Fitting an antibody to a basic loop on a RelE/ParE toxin

How do you grip a protein surface crowded with lysine and arginine? Their tips are charged and comfortable in water, while their long stems are flexible and greasy. A binder can pair with the tips, lie against the stems or hydrogen-bond to the backbone, but it must compensate for the water it displaces. That is the problem posed by this bacterial type II toxin-antitoxin system toxin of the RelE/ParE family.

The target sequence is: MHKYTVRIADSVVKKLSKLPTDVENKIVISIESLIHNPRPHGCKKLKARDGYRVRVGDYRIIYQIIDNILTVLVLDIGHRKDIYQ

The starting antibody Fv is: VH: EVQLQESGPSLVKPSQTLSLTCSVTGDSISSYAWSWIRKFPGNKLEYMGYIDYDGDTDYHPSLKSRISITRDTSKNQYYLQLNSVTTEDTATYYCASLNKGVWGAGTTVTVSS VL: DIVLTQSPATLSVTPGDSVSLSCRASQSVQKYLHWYQQKSHESPRLLIKYASERASGIPSRFSGSGSGTDFTLSINSVETEDFGMYFCQQASLDDVTFGGGTKLEIK

Backbone model:
Amino acid sequence: MHKYTVRIADSVVKKLSKLPTDVENKIVISIESLIHNPRPHGCKKLKARDGYRVRVGDYRIIYQIIDNILTVLVLDIGHRKDIYQ
Amino acid sequence: EVQLQESGPSLVKPSQTLSLTCSVTGDSISSYAWSWIRKFPGNKLEYMGYIDYDGDTDYHPSLKSRISITRDTSKNQYYLQLNSVTTEDTATYYCASLNKGVWGAGTTVTVSS
Amino acid sequence: DIVLTQSPATLSVTPGDSVSLSCRASQSVQKYLHWYQQKSHESPRLLIKYASERASGIPSRFSGSGSGTDFTLSINSVETEDFGMYFCQQASLDDVTFGGGTKLEIK
């Protein structure tokens, strides 16, 4: 099993800093878990673009996997309001 | 090369269930996520939902109470059921892999008494 | 939901004209916008992915540009086979919506 380097887009770092601390911590823990398994149980390929997502509570983490350089690029995070309606 | 073909009835009566089949050739349906999309008269497209490569589904909230997407991996087919149809469900229905940008030719379903 | 507004609704041209079709998003979709062509009774055909990348087999007269909220599909020297409907589709945050379409028709 290979370890991946995780790189986080500046826009994602900015979005994380605006979240409540407990939510930010849960998302960071999920991102860090991708170091050891970039395709965890519950990850899904994106419907209409390259990449993957995982869910953390009400949020989704959008990322790409570059296997040949063992790198995960975290490209976005987003809230899904309608999940709780 | 992946190809998709929709099949099912062209006419369904109001309050009945619309049932459609998508037959997939050129790859296994266990390899990708597979969607249903419809195009209304007037050319408006609506994303309906998908079934992913491990069988989990996700539906558009406006349809969640009456839509079901299922699959049969042994036949390499996936299915749409839309319950309690009205004339507003008259549309051309497409199966698609939106990640690959590949669609079927569509099947037109008219809901009419 | 992210609303995609396409303009014009109909564009009547003579073969050989060059045209531009607009798609505007209600909020940023970054580069995650795709363009499709659909002729009558045919499946939609992917033309442009990620705002500007031509899909495999698409002629070079088709090009895409834009990012964020404003996107353009350009057809340089329209051919008779190009008439039909054109849709934009966004894929931001694994959400999918479609534009209302532009009909390209012969004058």

All structures here are models, and computation, not measurement, decides whether a mutation strengthens, weakens or preserves binding. HC and LC mark the antibody's heavy and light chains, each numbered sequentially, and residues without either tag belong to the target.

At the start, the heavy chain faces Lys44, Lys45 and Lys47, both chains meet Ala48, and the light chain surrounds Arg49 and reaches a strand at Asp76. Each step is compared with the reference, the best design so far, and its mutations are kept only if it takes that place.

Briefly, what do HC Tyr50Asp and HC Leu98Ile do to binding? Little, by prediction. In CDR-H2, aspartate keeps the tyrosine's contact with Lys47 and adds a salt bridge, while in CDR-H3 isoleucine rests on Ala48 as leucine does. Hydrogen bonds to Arg49 and Arg60 disappear elsewhere, perhaps offsetting the gain.

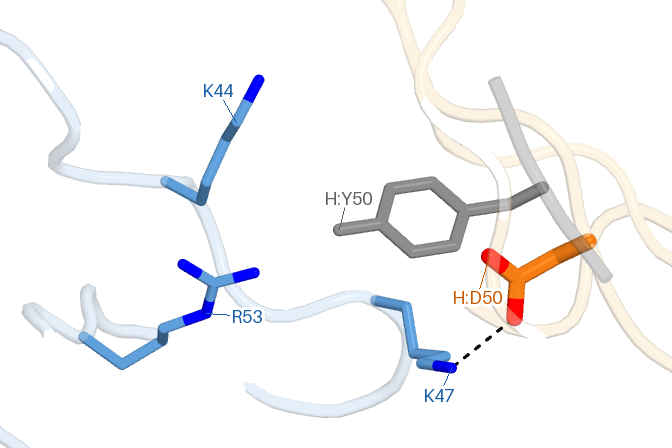
HC Tyr50Asp near Lys44, Lys47 and Arg53, with the old side chain gray, the new one orange and target residues blue. The close-ups each come from a single predicted structure, whose polar contacts are dashed; only those that persist from model to model count as bonds in the text.

Would you expect HC Tyr50Asp, HC Asp56Tyr and LC Asp94Ser to improve, impair or maintain binding? They likely impair it, and the model cannot place the variant reliably. In the reference, HC Asp56 pairs with Lys44, and LC Asp94 in CDR-L3 with Lys47 and Arg53. Removing both acids plausibly costs more than the new one returns.

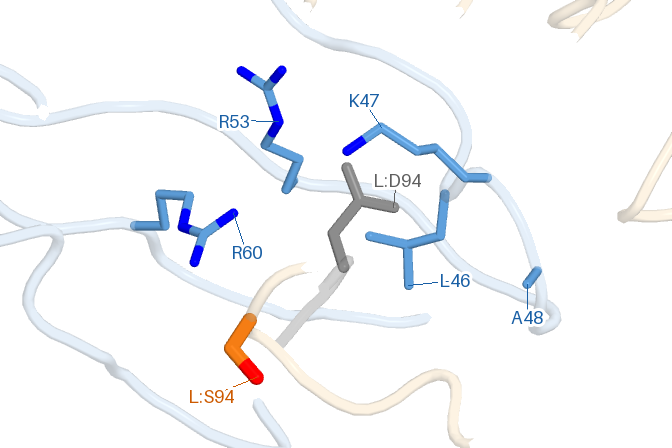
LC Asp94Ser, laid onto the earlier pose, near Lys47 and Arg53.

Does LC Gln30Lys make a better or a worse binder? Neither; predicted binding stays comparable. This CDR-L1 residue trades a hydrogen bond to Asp76 for a salt bridge, but brings its positive charge close to Lys15. Attraction and repulsion may roughly cancel.

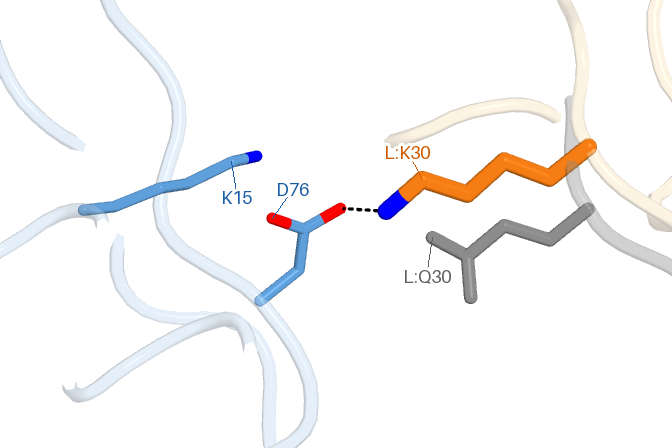
LC Gln30Lys with Lys15 and Asp76.

How does HC Tyr53Met fare against the reference? About equally, in the calculation. Methionine lies against Lys45 just as tyrosine does, suggesting that this CDR-H2 contact needs no aromatic ring.

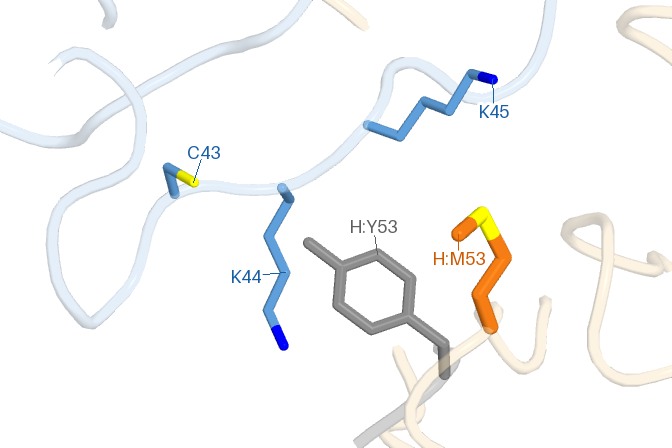
HC Tyr53Met beside Cys43, Lys44 and Lys45.

And the effect of HC Ser31Ile with LC Tyr32Leu? Predicted binding falls sharply, with no trustworthy pose. The serine, in CDR-H1, only grazes Lys45, whereas the tyrosine, in CDR-L1, both cushions Arg49 and hydrogen-bonds to it. Leucine has neither ring nor hydroxyl, making it the likelier cause, though the pair moves together.

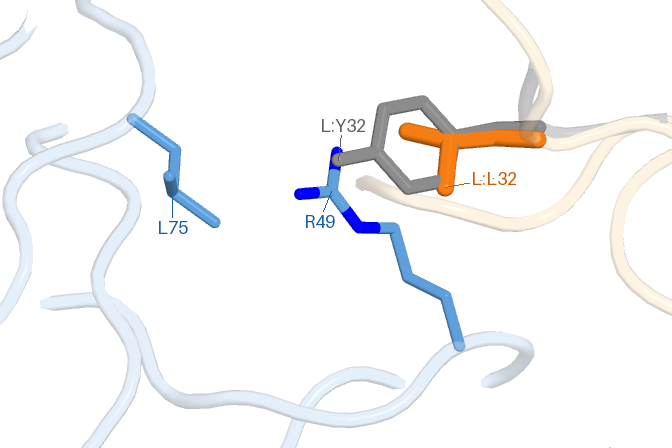
LC Tyr32Leu, laid onto the earlier pose, near Arg49 and Leu75.

What is your estimate for HC Asp56Leu, LC Tyr50Trp and LC Leu93Ala? They likely impair binding severely, and the placement is uncertain. Three contacts are disturbed at once: the aspartate's salt bridge to Lys44, the CDR-L2 tyrosine's hold on Arg49 and the Asp50 backbone, and the leucine's cover over Asp76 and Gly78. We cannot apportion the loss.

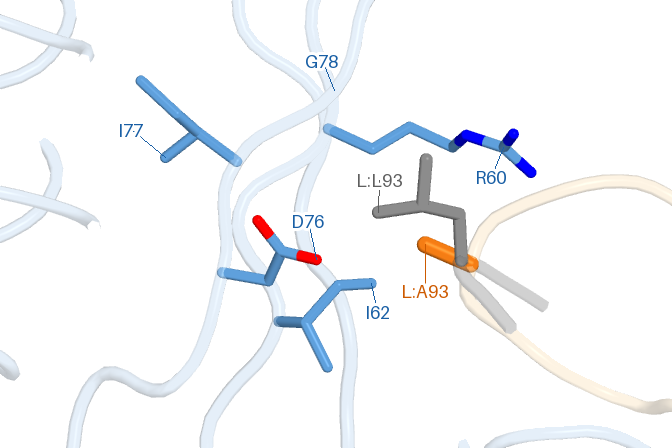
LC Leu93Ala, laid onto the earlier pose, near Ile62, Asp76 and Gly78.

Is the binder better or worse with HC Leu98Trp, LC Tyr32Leu and LC Ala91Ser? Far worse, the model predicts, and it settles on no dependable arrangement. The original residues enclose Ala48 and Arg49. Tryptophan may crowd that space, serine adds polarity to a nonpolar contact, and Arg49 again loses a tyrosine partner.

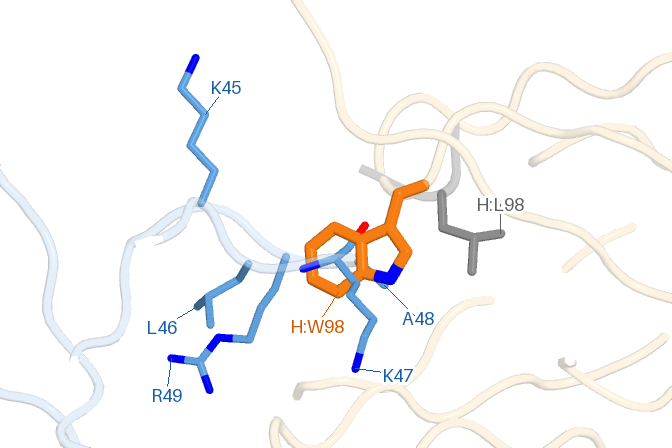
HC Leu98Trp, laid onto the earlier pose, near Lys47, Ala48 and Arg49.

How does a variant with HC Tyr32Asn, HC Tyr50Pro and LC Gln30Lys compare? It fares far better in the prediction and becomes the reference. Proline keeps the contact with Lys47, lysine pairs with Asp76, and asparagine brushes Lys45 where tyrosine has no steady partner. Nearby, the HC Ser31 backbone bonds to Lys45, and HC Asn99 settles against Ala48 and Arg49, giving up a hydrogen bond. Since the lysine alone changes little, the heavy-chain mutations probably matter, perhaps by letting the loops seat differently.

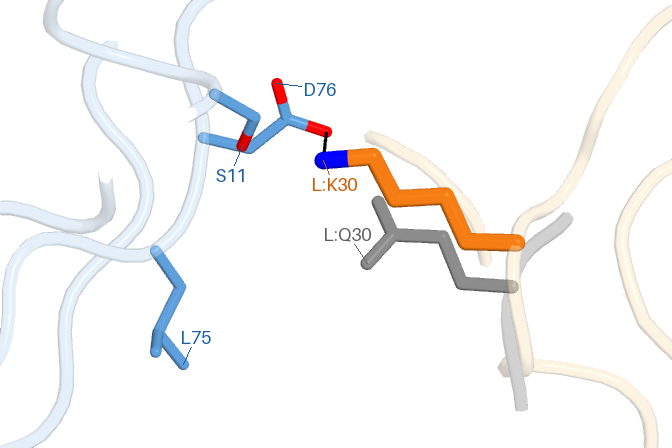
LC Gln30Lys with Ser11, Leu75 and Asp76.

What do HC Asp54Gln, LC Tyr32Trp and LC Asp95Gln do to predicted binding? Impair it. The glutamines find contacts with Lys44 and Ile83 respectively, and the second removes a repulsion from Asp82. Tryptophan covers Arg49 and Leu75 but loses tyrosine's hydrogen bond to the arginine. That loss, or shedding two acids against a basic target, may outweigh the additions.

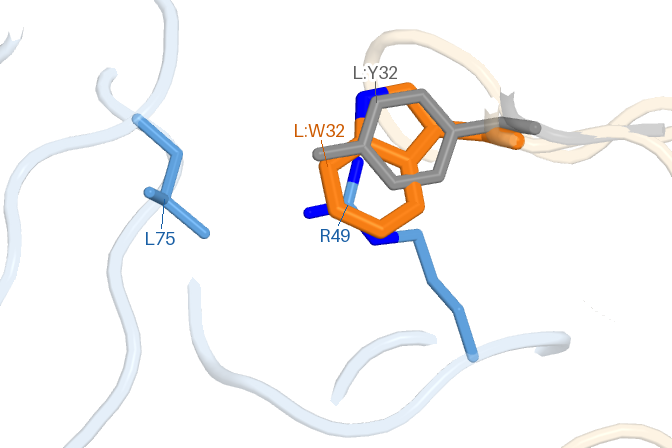
LC Tyr32Trp with Arg49 and Leu75.

Should HC Tyr53Asn improve, impair or maintain binding? It likely improves it, giving a new reference. Tyrosine by now lies on Lys44 and Lys45 and bonds to the Cys43 backbone. Asparagine gives up that packing but bonds to the backbones of both Cys43 and Lys45, while HC Asp52 gains a salt bridge to Lys44. A short amide seems to suit this exposed backbone better than bulk does.

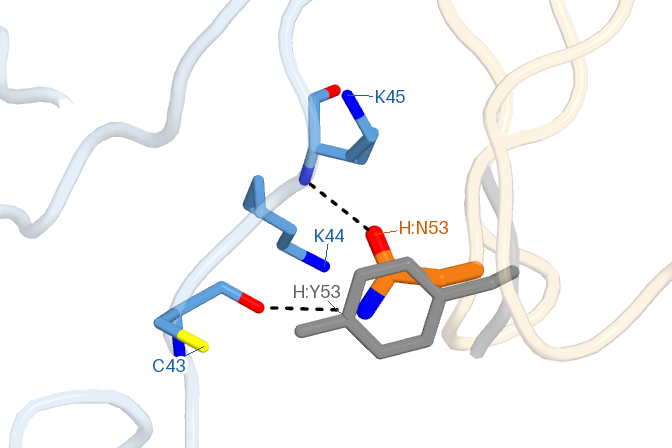
HC Tyr53Asn beside Cys43, Lys44 and Lys45.

Would you call the HC Asp54His variant a better or a worse binder? Neither, as modelled, so aspartate stays. Its salt bridge to Lys44 gives way to histidine's packing on Gly42 and Lys44 and a hydrogen bond to the Cys43 backbone. With other acids nearby, the exchange appears even.

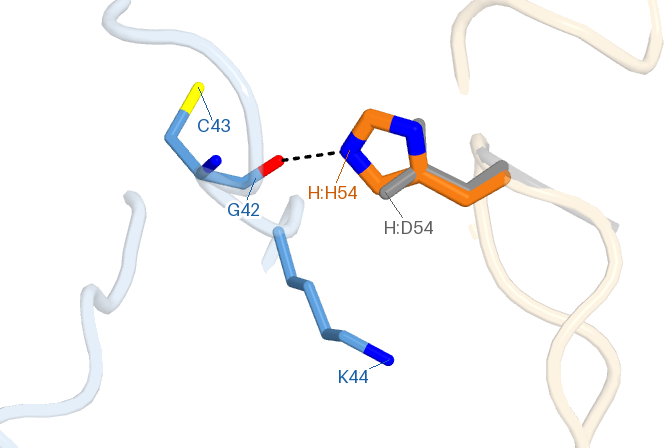
HC Asp54His with Gly42, Cys43 and Lys44.

How does LC Tyr50His measure up to the reference? It is predicted to fare worse. Tyrosine lies along Arg49 and reaches the Asp50 backbone with its hydroxyl. Histidine hardly meets the arginine and loses that bond, presumably because it is too short.

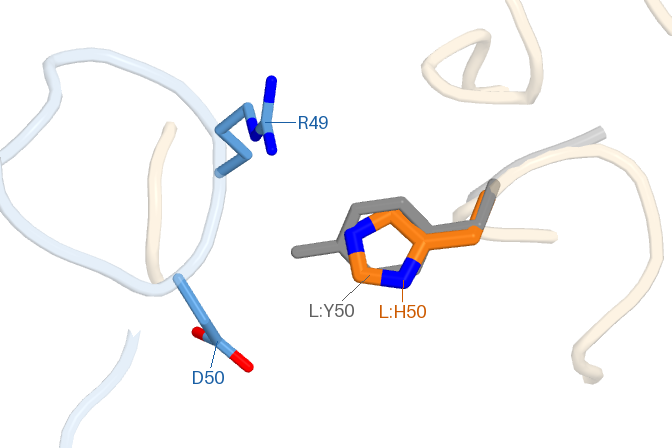
LC Tyr50His with Arg49 and Asp50.

What, briefly, comes of LC Ser92Phe with LC Leu93Phe? Predicted binding improves, and both join the reference. LC Phe92 only skims Arg49 and Asp76, where serine has no stable contact. LC Leu93 touches Asp76 and Ile83, but its replacement spreads over Ile62, Asp76, Ile77 and Gly78 and bonds to Arg49 through its backbone. Covering this partly hydrophobic patch is the likely benefit, though neither mutation is tested alone.

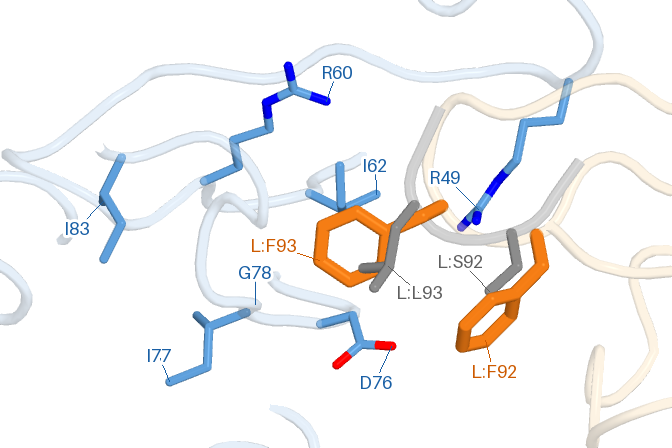
LC Leu93Phe and LC Ser92Phe near Arg49, Ile62, Asp76, Ile77 and Gly78.

Do you expect LC Ala91Gly to raise, lower or preserve binding? It likely lowers it greatly. Alanine's methyl group fits against Ala48 and Arg49, which glycine scarcely reaches. LC Phe93 also loses its bond to Arg49, and LC Val96 its contact with Lys47. A cavity and a more flexible CDR-L3 could explain so large an effect.

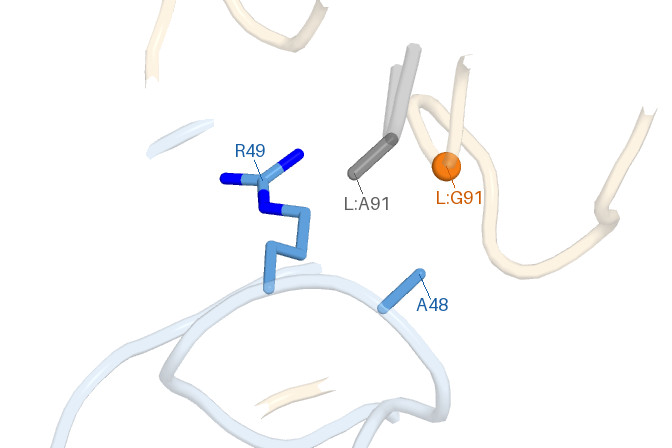
LC Ala91Gly with Ala48 and Arg49.

Does LC Tyr32Glu leave us with a better or a worse binder? A worse one, by computation. Glutamate still touches Arg49 and replaces the hydrogen bond with a salt bridge, while LC Val96 slips off Lys47. Charge pairing apparently cannot make up for a flat ring with a hydroxyl, perhaps because the acid is costly to strip of water.

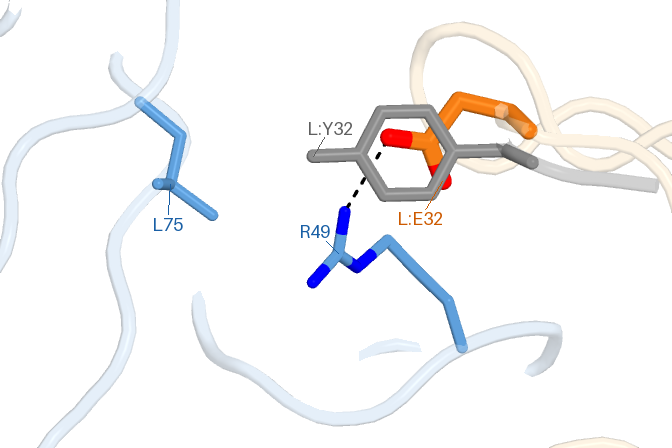
LC Tyr32Glu with Arg49 and Leu75.

How would you say LC Gln89Phe fares? Far worse, in the model. Both side chains, at the base of CDR-L3, make only glancing contact with Ala48, and LC Phe93 loses its bond to Arg49. The contacts hardly explain the size of the drop; the ring may disturb the antibody's own packing.

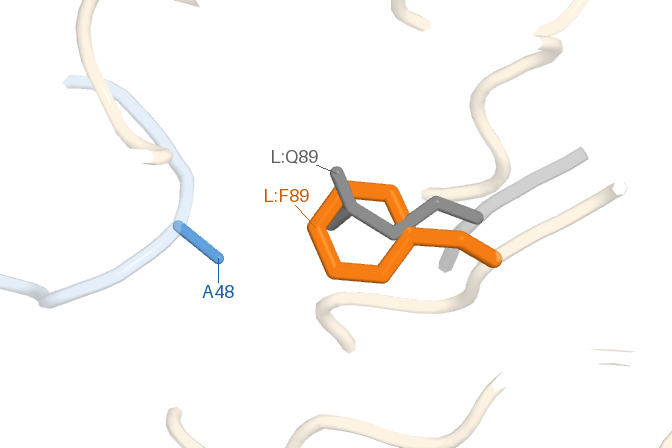
LC Gln89Phe near Ala48.

And what does LC His34Gln do to binding? It has little predicted effect, so histidine stays. Histidine, in CDR-L1, hydrogen-bonds to the Ala48 backbone, whereas glutamine just grazes that residue. This bond seems dispensable.

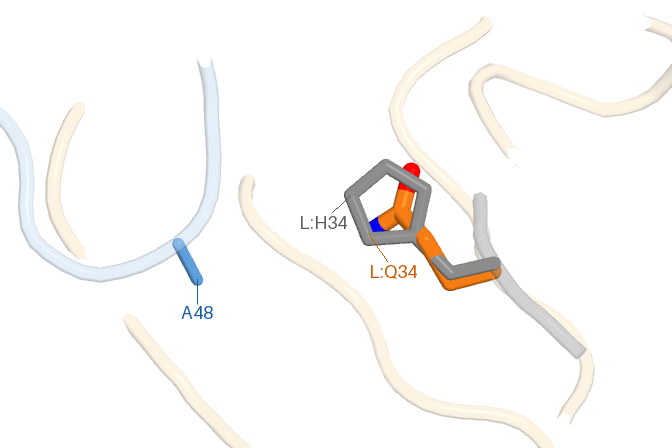
LC His34Gln near Ala48.

The best design overall carries HC Tyr32Asn, HC Tyr50Pro, HC Tyr53Asn, LC Gln30Lys, LC Ser92Phe and LC Leu93Phe. It is predicted to bind far better than the starting antibody, with a confidently modelled interface.

Its sequence is: VH: EVQLQESGPSLVKPSQTLSLTCSVTGDSISSNAWSWIRKFPGNKLEYMGPIDNDGDTDYHPSLKSRISITRDTSKNQYYLQLNSVTTEDTATYYCASLNKGVWGAGTTVTVSS VL: DIVLTQSPATLSVTPGDSVSLSCRASQSVKKYLHWYQQKSHESPRLLIKYASERASGIPSRFSGSGSGTDFTLSINSVETEDFGMYFCQQAFFDDVTFGGGTKLEIK

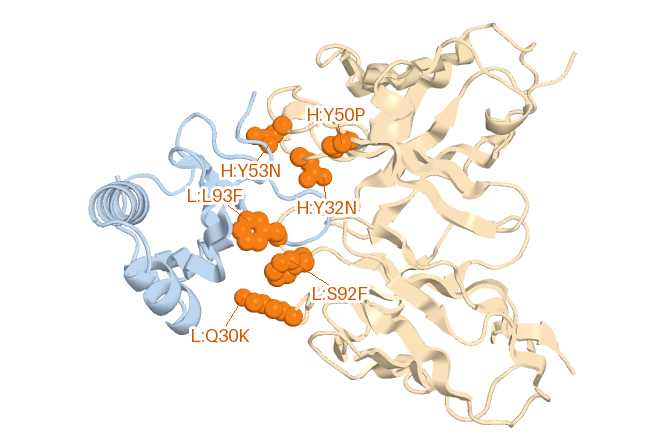
The final complex, with the target pale blue, the binder pale orange and side chains that differ from the start as orange spheres.

So what does this target want? The predictions favor a close fit around Lys47, Ala48 and Arg49. Keep LC Tyr32 and LC Tyr50 against the arginine, the methyl of LC Ala91 beside them, and HC Leu98 and HC Asn99 along the loop. The best model sets HC Pro50 against Lys47 and uses LC Asp94 to bond to that lysine and pair with Arg53.

Toward the edges, the predictions favor a short amide at HC position 53 for the Cys43 and Lys45 backbone, and a broad hydrophobic ring at LC position 93, accompanied by LC Phe92. HC Asp52, HC Asp54 and HC Asp56 surround Lys44, although histidine serves comparably at HC position 54.

The same predictions discourage trimming LC Ala91, putting a bulky ring at LC position 89, replacing either tyrosine at Arg49, or removing several acids together. Even on this highly charged surface, an added salt bridge is no guarantee of better predicted binding, and shape and well-placed hydrogen bonds appear to count for at least as much.